Fitting a nanobody to an Rrf2 family regulator

How does a binder grip a surface where small nonpolar side chains and exposed backbone lie among charged groups? There is little oily bulk to bury, and any polar atom taken away from water needs a new partner. That was the problem posed by a largely helical site on an Rrf2 family transcriptional regulator from Chloroflexota.

The target had this sequence: MEITRQADYAIRAILFLSEKEGNGRSPTNVIAREKHIPPSFLAKIISQLSVAGLVQTSRGARGGVTLARPSNQINLLEVIEAIDGPIQINECALDHESCPFGKDCAVAPLWSDLQGEMVSRLRGTSFASLVHSNGKSASSN

The starting binder was this nanobody: QLQLVESGGGLVQAGGSMRLSCAASRNIDDDMMGWHRQAPGKQRELVAKILLGTADYADSVKGRFTISRDNTKNTVYLQMNSLKVEDTAVYYCAALDYRKSKVYWGQGTQVTVSS

Here is the predicted structure of the unmutated complex.
């Protein structure tokens, strides 16, 4: 499994908004600068996150971006999937018919189990928990 | 290029039901599809989304609304039951093509719930 650069940028954007939760809207140029995201990528990413229901945007002098839901209700899986689509470890994990070994695949159950564990862990990781664990001591890692 | 056309909106009494349809101009099997709504003076908000077989709903509509799709017709539906006056809004179909990193919006359909 490999997340794209765009998904990494989306994670950074949501992390920034989670750090600023309760402090009003954040202009996209501030998000881009503070999280080192190219502005052209960020604009596209914000649109994708908005369709996925993760952020809300507003135009004008008081415009900007905010989380659409509290950070404790936004998980890492849904942010990644808004950018990269469904996560899968390989073709066998989600669609047995796509497995190169077909219906007799001895390893398909293993891939399915690992897929489930990975998805569960990502779904169980809220951005609130990442902000909390990512304090000054966590950022030194 | 993806075009989305909503239909099925209109006037309905509180407690009633209505089904919205969103016809897509191409196969949408791999897209994240969603319904958003915008009430007067409010921000547009997600109502429901579906990716493959997994659907998610806003808390305000859970148990009353159901998103589904018919991939043979390239169509996404929003079944709205037990409608309330606060459900009055323009409803928009949206698609997220994550492979091309593109988003698409329909033109919207008005739903008005009268008491």
């Amino acid at each position: 499994m490999e997340i794209t650069r765009q998904a990494d940028y989306a994670i950074r954007a949501i992390l920034f908004l989670s750090e600023k939760e309760g402090n009003g809207r954040s202009p996209t140029n501030v998000i881009a600068r503070e999280k080192h995201i190219p502005p052209s990528f960020l604009a596209k990413i914000i649109s994708q996150l908005s369709v996925a229901g993760l952020v809300q945007t507003s135009r004008g002098a008081r415009g900007g971006v905010t989380l659409a839901r509290p950070s404790n209700q936004i998980n890492l899986l849904e942010v990644i999937e808004a950018i990269d689509g469904p996560i899968q470890i390989n073709e066998c994990a989600l669609d047995h018919e796509s497995c190169p070994f077909g219906k007799d695949c001895a390893v398909a159950p293993l891939w399915s189990d690992l897929q489930g564990e990975m998805v569960s862990r990502l779904r169980g990781t809220s951005f609130a928990s990442l902000v909390h664990s990512n304090g000054k001591s966590a950022s030194s890692n | 290029q993806l075009q989305l056309v909503e239909s099925g909106g209109g006037l309905v009494q509180a407690g009633g039901s209505m089904r919205l349809s969103c016809a897509a101009s191409r196969n949408i099997d791999d897209d994240m599809m969603g319904w958003h709504r915008q009430a007067p003076g409010k921000q547009r908000e997600l109502v429901a989304k579906i990716l493959l077989g997994t659907a998610d709903y806003a808390d305000s509509v859970k148990g009353r609304f159901t998103i589904s799709r018919d991939n043979t017709k390239n169509t996404v539906y929003l079944q709205m039951n037990s409608l309330k006056v606060e459900d009055t809004a323009v409803y928009y179909c949206a698609a997220l093509d994550y492979r091309k990193s593109k988003v698409y919006w329909g033109q919207g359909t008005q739903v008005t719930v009268s008491s």

Every structure here was predicted, and every verdict on binding was computed from those structures rather than measured. Numbering runs sequentially along each chain, without an antibody scheme.

In the starting model, the nanobody's framework and CDR3 loop surrounded target V51, while CDR2 and CDR3 reached a target loop at P86. Each variant was built on the best design up to that point, which I will call the working design.

We began with L52F in the binder's CDR2, where leucine rested on target P86. With this mutation, the predicted hold on the target loosened. Phenylalanine met the same proline, so its larger ring apparently found nothing extra to cover. Leucine stayed.

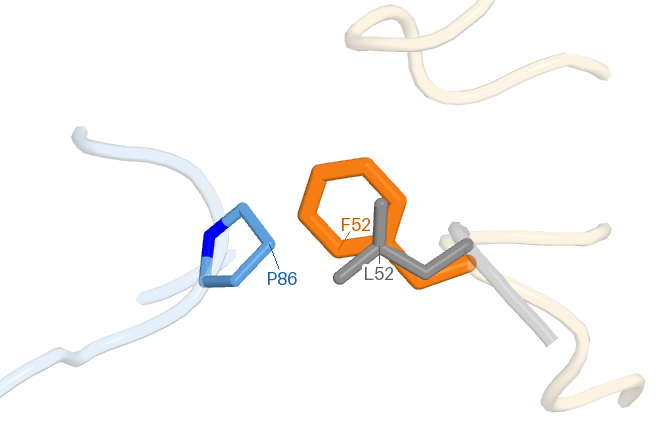
Binder mutation L52F beside target P86, with the old side chain gray, the new one orange and the target blue. In every panel, a dashed line is a polar contact in that particular model; the text follows the consensus of the predictions, so the two can differ.

Next came D29A in CDR1, at an aspartate with no lasting contact with the target. Predicted binding was enhanced, and D29A entered the working design. Alanine made no regular contact either. Removing a negative charge may have suited a site rich in acidic residues, but the contacts offered no explanation.

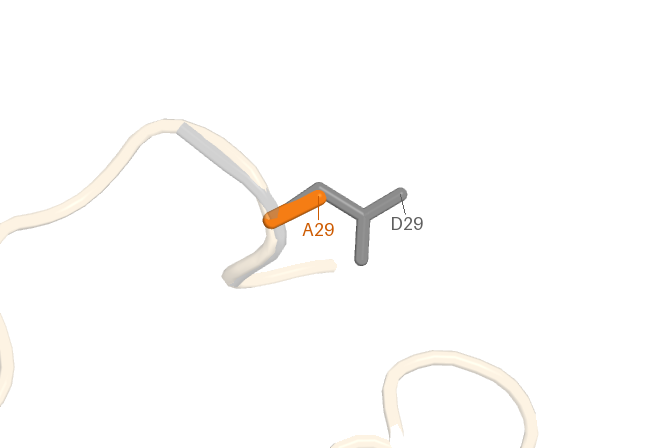
Binder mutation D29A, with no target residue near enough to draw.

Y98F removed the hydroxyl from a CDR3 tyrosine that lay across target D84, G85 and P86. For this variant, the computed affinity declined sharply, and tyrosine was kept. The binder could no longer be placed reliably on the target. The old contacts did not reveal why so small a change cost so much in this background.

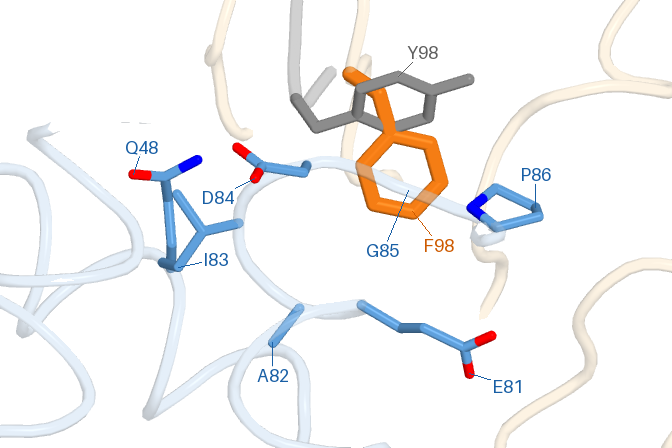
Binder mutation Y98F with target Q48 and the stretch from E81 to P86.

V103L lengthened a CDR3 side chain that sat against S47, Q48 and V51 on a target helix. The modelled hold loosened greatly, and the mutation was dropped. No dependable arrangement of the complex emerged, though a reasonable guess is that leucine needed more room than the helix left.

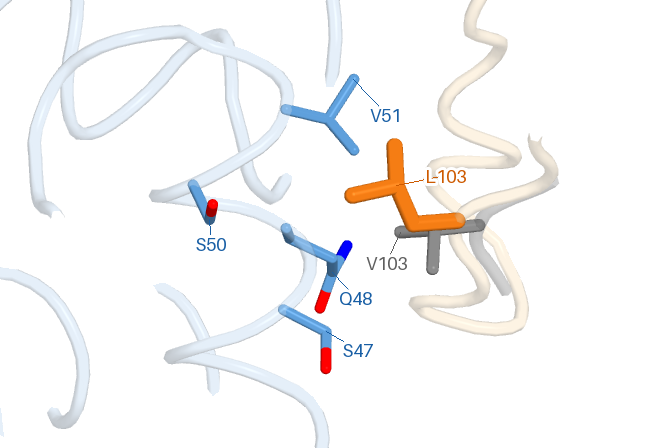
Binder mutation V103L, laid onto the earlier design's pose, with target S47, Q48, S50 and V51.

Then Y98K was examined, exchanging the ring over target D84, G85 and P86 for a flexible, positively charged chain. Predicted binding was greatly diminished, and the binder's position became uncertain. Lysine might in principle have paired with D84, but any such attraction seemingly failed to replace the flat packing surface. Tyrosine remained.

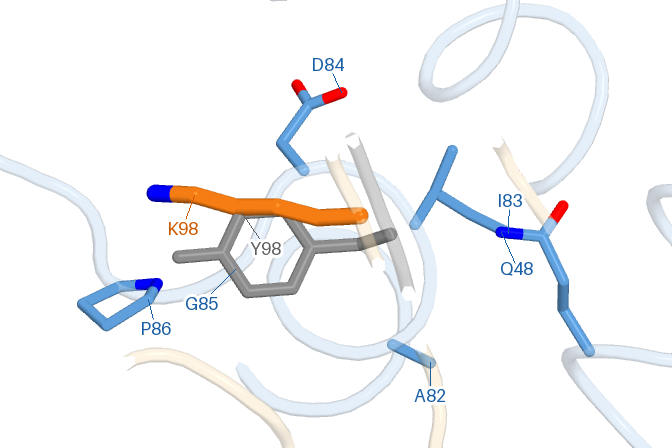
Binder mutation Y98K with target Q48 and residues A82 through P86.

K49Y and V103N were made together. In CDR2, K49 touched target A52, hydrogen-bonded to its backbone and formed a salt bridge with target E78, despite lying near the positive target R69. Binder V103 leaned on target S47, Q48 and V51. The expected affinity declined steeply, leaving no trustworthy model of the complex. Tyrosine could not supply the salt bridge, and asparagine brought a polar amide to a packing position. Either could have been responsible, and neither was kept.

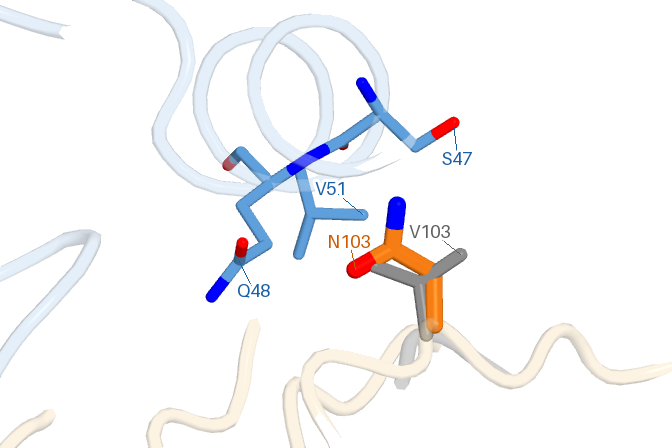
Binder mutation V103N, laid onto the earlier design's pose, with target S47, Q48 and V51.

A95I enlarged a CDR3 alanine that only grazed target V51. With isoleucine, the predicted hold loosened, so alanine stayed. The contact with V51 remained marginal, suggesting that the added bulk did nothing for the interface and perhaps crowded the binder's own structure.

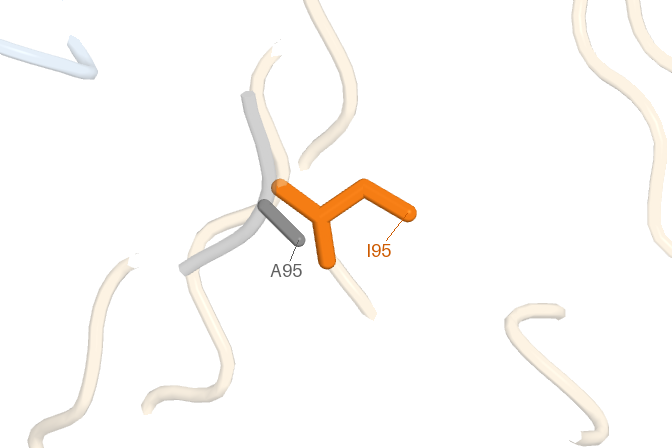
Binder mutation A95I, with no target residue within drawing range.

M32L replaced the CDR1 methionine that nestled against target A52. Computed binding was strongly diminished by it. Leucine only brushed A52, and elsewhere the framework residue Q43 lost its hydrogen bond to target R25. A shorter, branched chain probably could not reach as methionine did, and the binder may have shifted. Methionine was retained.

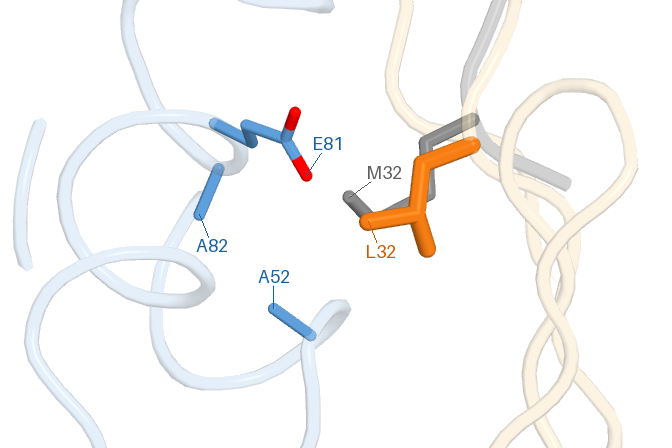
Binder mutation M32L with target A52, E81 and A82.

Y98N put a small amide in place of the ring covering target D84, G85 and P86. For this variant, the predicted affinity fell a long way, and it was set aside. There was no credible bound structure to inspect, but hydrogen-bonding ability alone seemed a poor substitute for an aromatic surface.

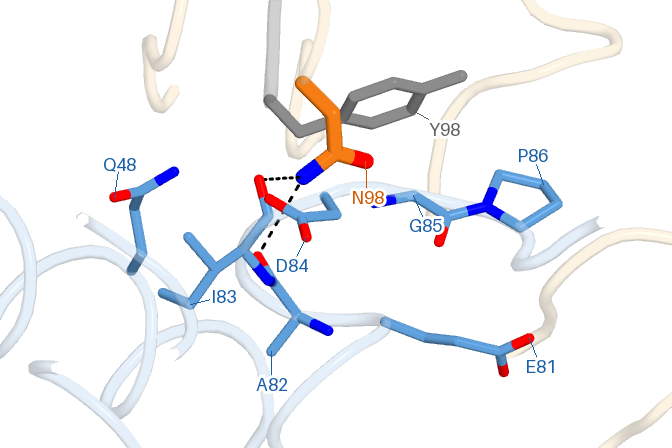
Binder mutation Y98N with target Q48 and residues E81 through P86.

K102A trimmed a CDR3 lysine that had no consistent partner on the target. With this mutation, the modelled hold tightened, and K102A joined D29A in the working design. Alanine had no regular partner either, so direct contacts did not explain the gain. An effect on the loop's shape or charge was possible.

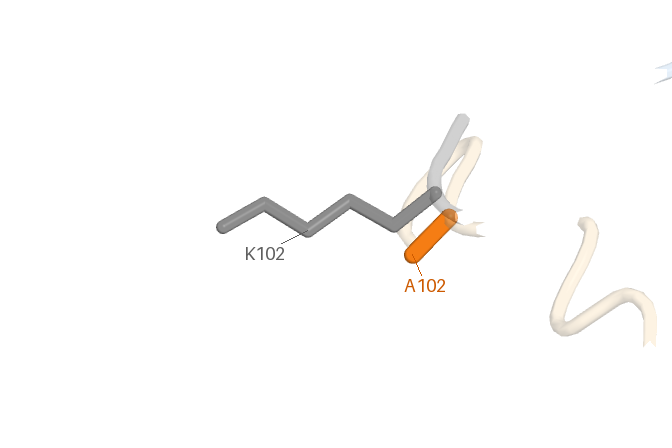
Binder mutation K102A, with no target residue close enough to show.

M32I and K49Y were then examined as a pair. Both original residues touched target A52, and the lysine also bonded to its backbone and paired with target E78. Predicted binding was severely diminished, and both mutations were discarded. The complex had no reliable geometry. Disturbing the packing around A52 while removing the salt bridge was a plausible cause, although the effects could not be separated.

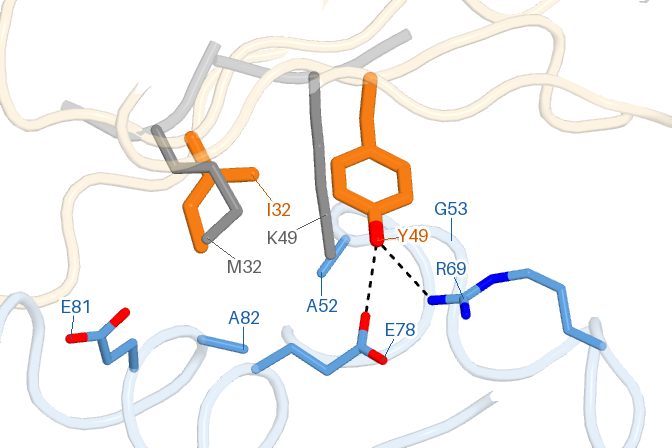
Binder mutations M32I and K49Y with target A52, G53, R69, E78, E81 and A82.

Y98F returned, now in a design carrying K102A, with the tyrosine still lying over target D84, G85 and P86. This time the computed affinity held roughly steady. Phenylalanine settled against target A82, I83, D84 and G85. The hydroxyl thus appeared dispensable here, a reminder that the cost of a mutation can depend on the rest of its loop. With no clear gain, tyrosine stayed.

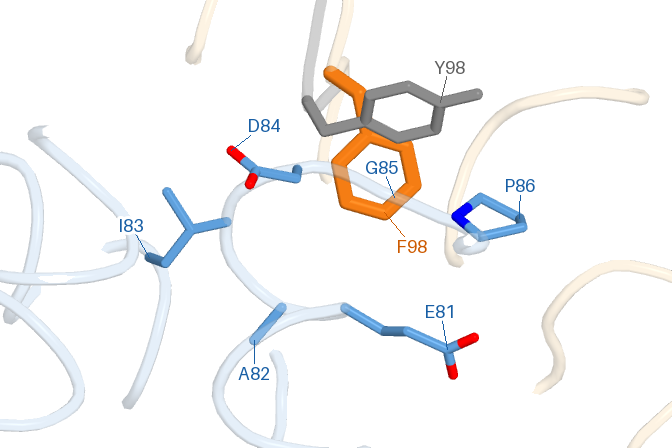
Binder mutation Y98F with target residues E81 through P86.

S101Y placed a large ring at a CDR3 serine that touched target K44. The predicted hold loosened, and serine was kept. Tyrosine reached target Q6, Q48 and I83 instead of K44. Those new contacts may have come at the price of straining the loop.

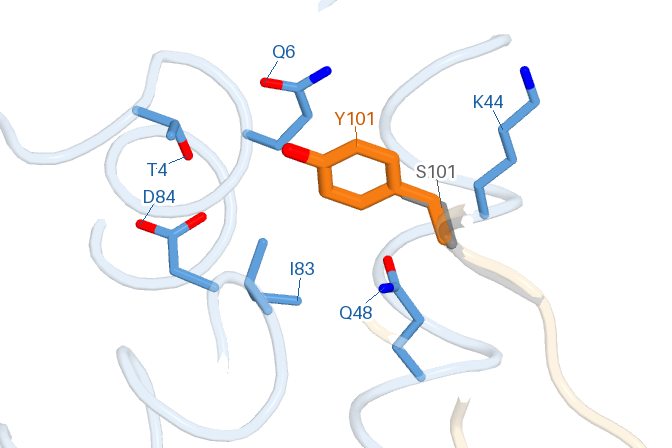
Binder mutation S101Y with target T4, Q6, K44, Q48, I83 and D84.

L52F was examined again, with D29A and K102A now present and the leucine still resting on target P86. Modelled binding was once more diminished, and the mutation was left out. The ring found only the same proline, reinforcing the impression that extra bulk had no use there.

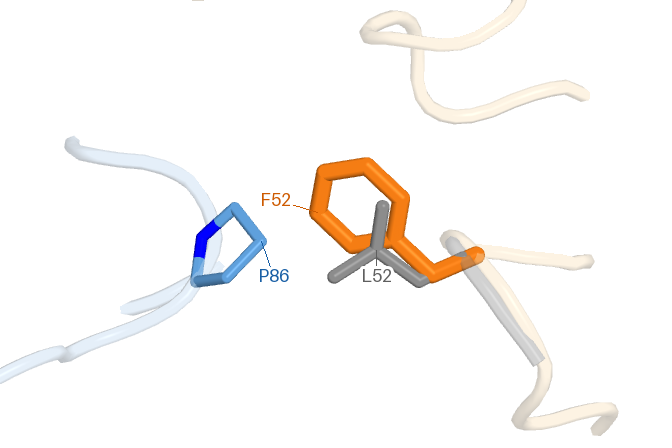
Binder mutation L52F next to target P86.

L96Y and S101D came together in CDR3, where the leucine fitted against target Q48, V51 and A82 and the serine met target K44. For this variant, the expected affinity declined heavily, and no convincing placement was found. Aspartate could conceivably have attracted K44, while tyrosine may have been too large for the space between the target's helices. Their separate effects were unknown, and neither went forward.

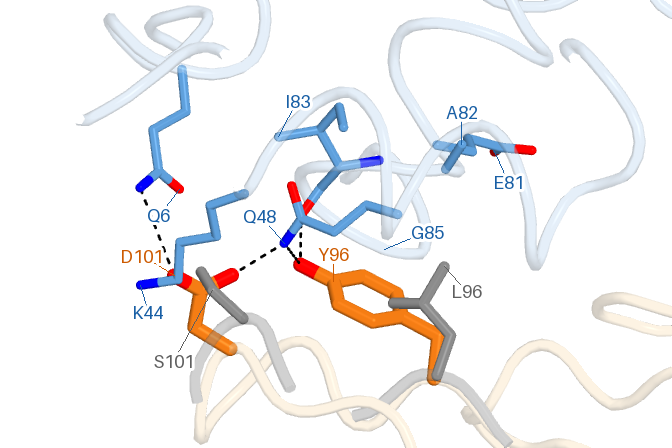
Binder mutations L96Y and S101D with target residues including K44, Q48, A82 and I83.

L96I and V103A altered CDR3 side chains that shared target Q48 and V51, with the leucine also touching target A82 and the valine target S47. With this pair, the predicted hold tightened, and both entered the working design. Isoleucine preserved leucine's partners, alanine retained only S47, and binder L51 gained a contact with target G85. Reshaping one side chain and shrinking the other may have let the surfaces settle together, but neither mutation could be credited alone.

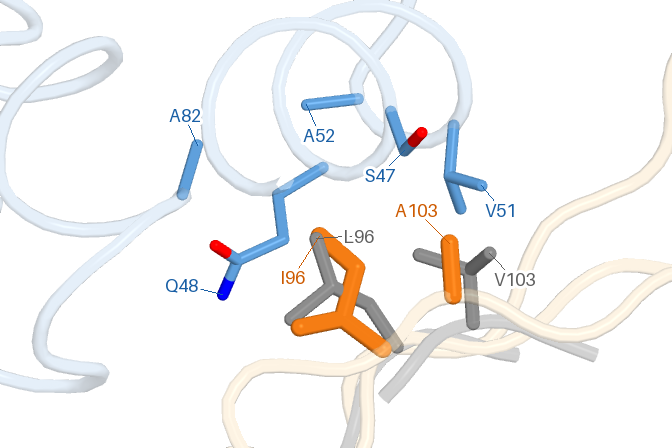
Binder mutations L96I and V103A with target S47, Q48, V51, A52 and A82.

L52V shortened the CDR2 leucine lying on target P86. The modelled affinity held about steady, and the working design kept leucine. Valine scarcely reached the proline, which suggested that close packing from this position contributed little.

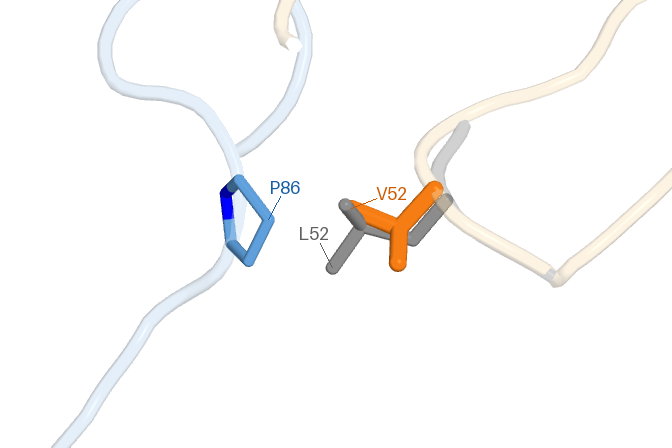
Binder mutation L52V with target P86.

M32V and I96T changed the methionine against target A52 and the isoleucine against target Q48, V51 and A82. With these mutations, the computed hold loosened, and neither was adopted. Valine merely skimmed target V51, A52, E81 and A82, while threonine kept Q48 and V51 but lost A82. Binder L51 parted from target G85. Binder Y98 gained target P86, but gave up target I83 and a hydrogen bond it had by then formed to the backbone of target E81. Reduced nonpolar packing at either mutated position may have unsettled the neighboring contacts.

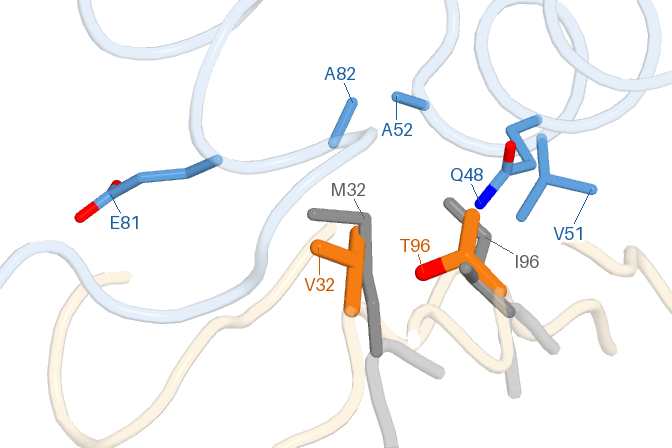
Binder mutations M32V and I96T with target Q48, V51, A52, E81 and A82.

The best design overall therefore carried D29A, L96I, K102A and V103A. It was predicted to bind far better than the starting nanobody, and its interface was modelled with confidence.

This was its sequence: QLQLVESGGGLVQAGGSMRLSCAASRNIADDMMGWHRQAPGKQRELVAKILLGTADYADSVKGRFTISRDNTKNTVYLQMNSLKVEDTAVYYCAAIDYRKSAAYWGQGTQVTVSS

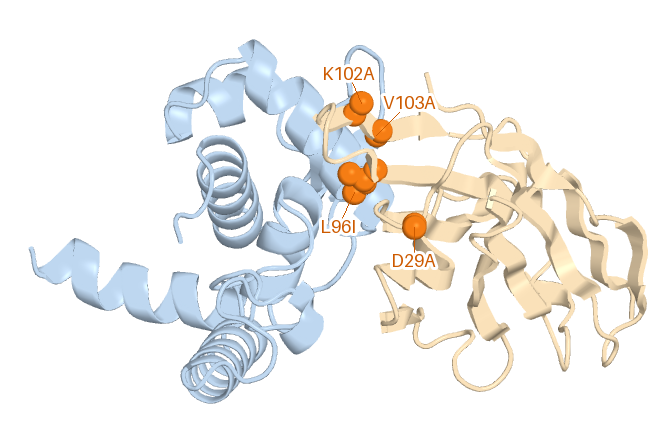
The whole final complex, with the target pale blue, the binder pale orange and the side chains that differ from the start as orange spheres.

So what did this target want? The predictions favored a close-fitting, largely nonpolar surface around target V51 and A52. Binder H36, A94, I96 and W105 enclosed V51, with H36 also hydrogen-bonding to its backbone. Binder M32 covered A52, and the unbranched methionine fared better than leucine. Binder K49 offered a long, positive side chain to the A52 backbone and target E78, although it was only ever replaced alongside another mutation. Framework residues Q43, R44 and L46 extended the interface to target Q56 and G53.

Along the target's stretch from E81 to P86, the favored design packed binder L51 and an aromatic ring at position 98. Tyrosine was the dependable choice, phenylalanine was tolerated only with K102A present, and lysine and asparagine fared badly where tried. The predictions also favored modest aliphatic side chains in the binder: leucine or valine at 52, and isoleucine at 96 paired with alanine at 103. They argued against added bulk at binder positions 52, 95, 101 and 103. Finally, they preferred alanine to the original charged residues at binder positions 29 and 102, so positions without lasting target contacts deserved attention too.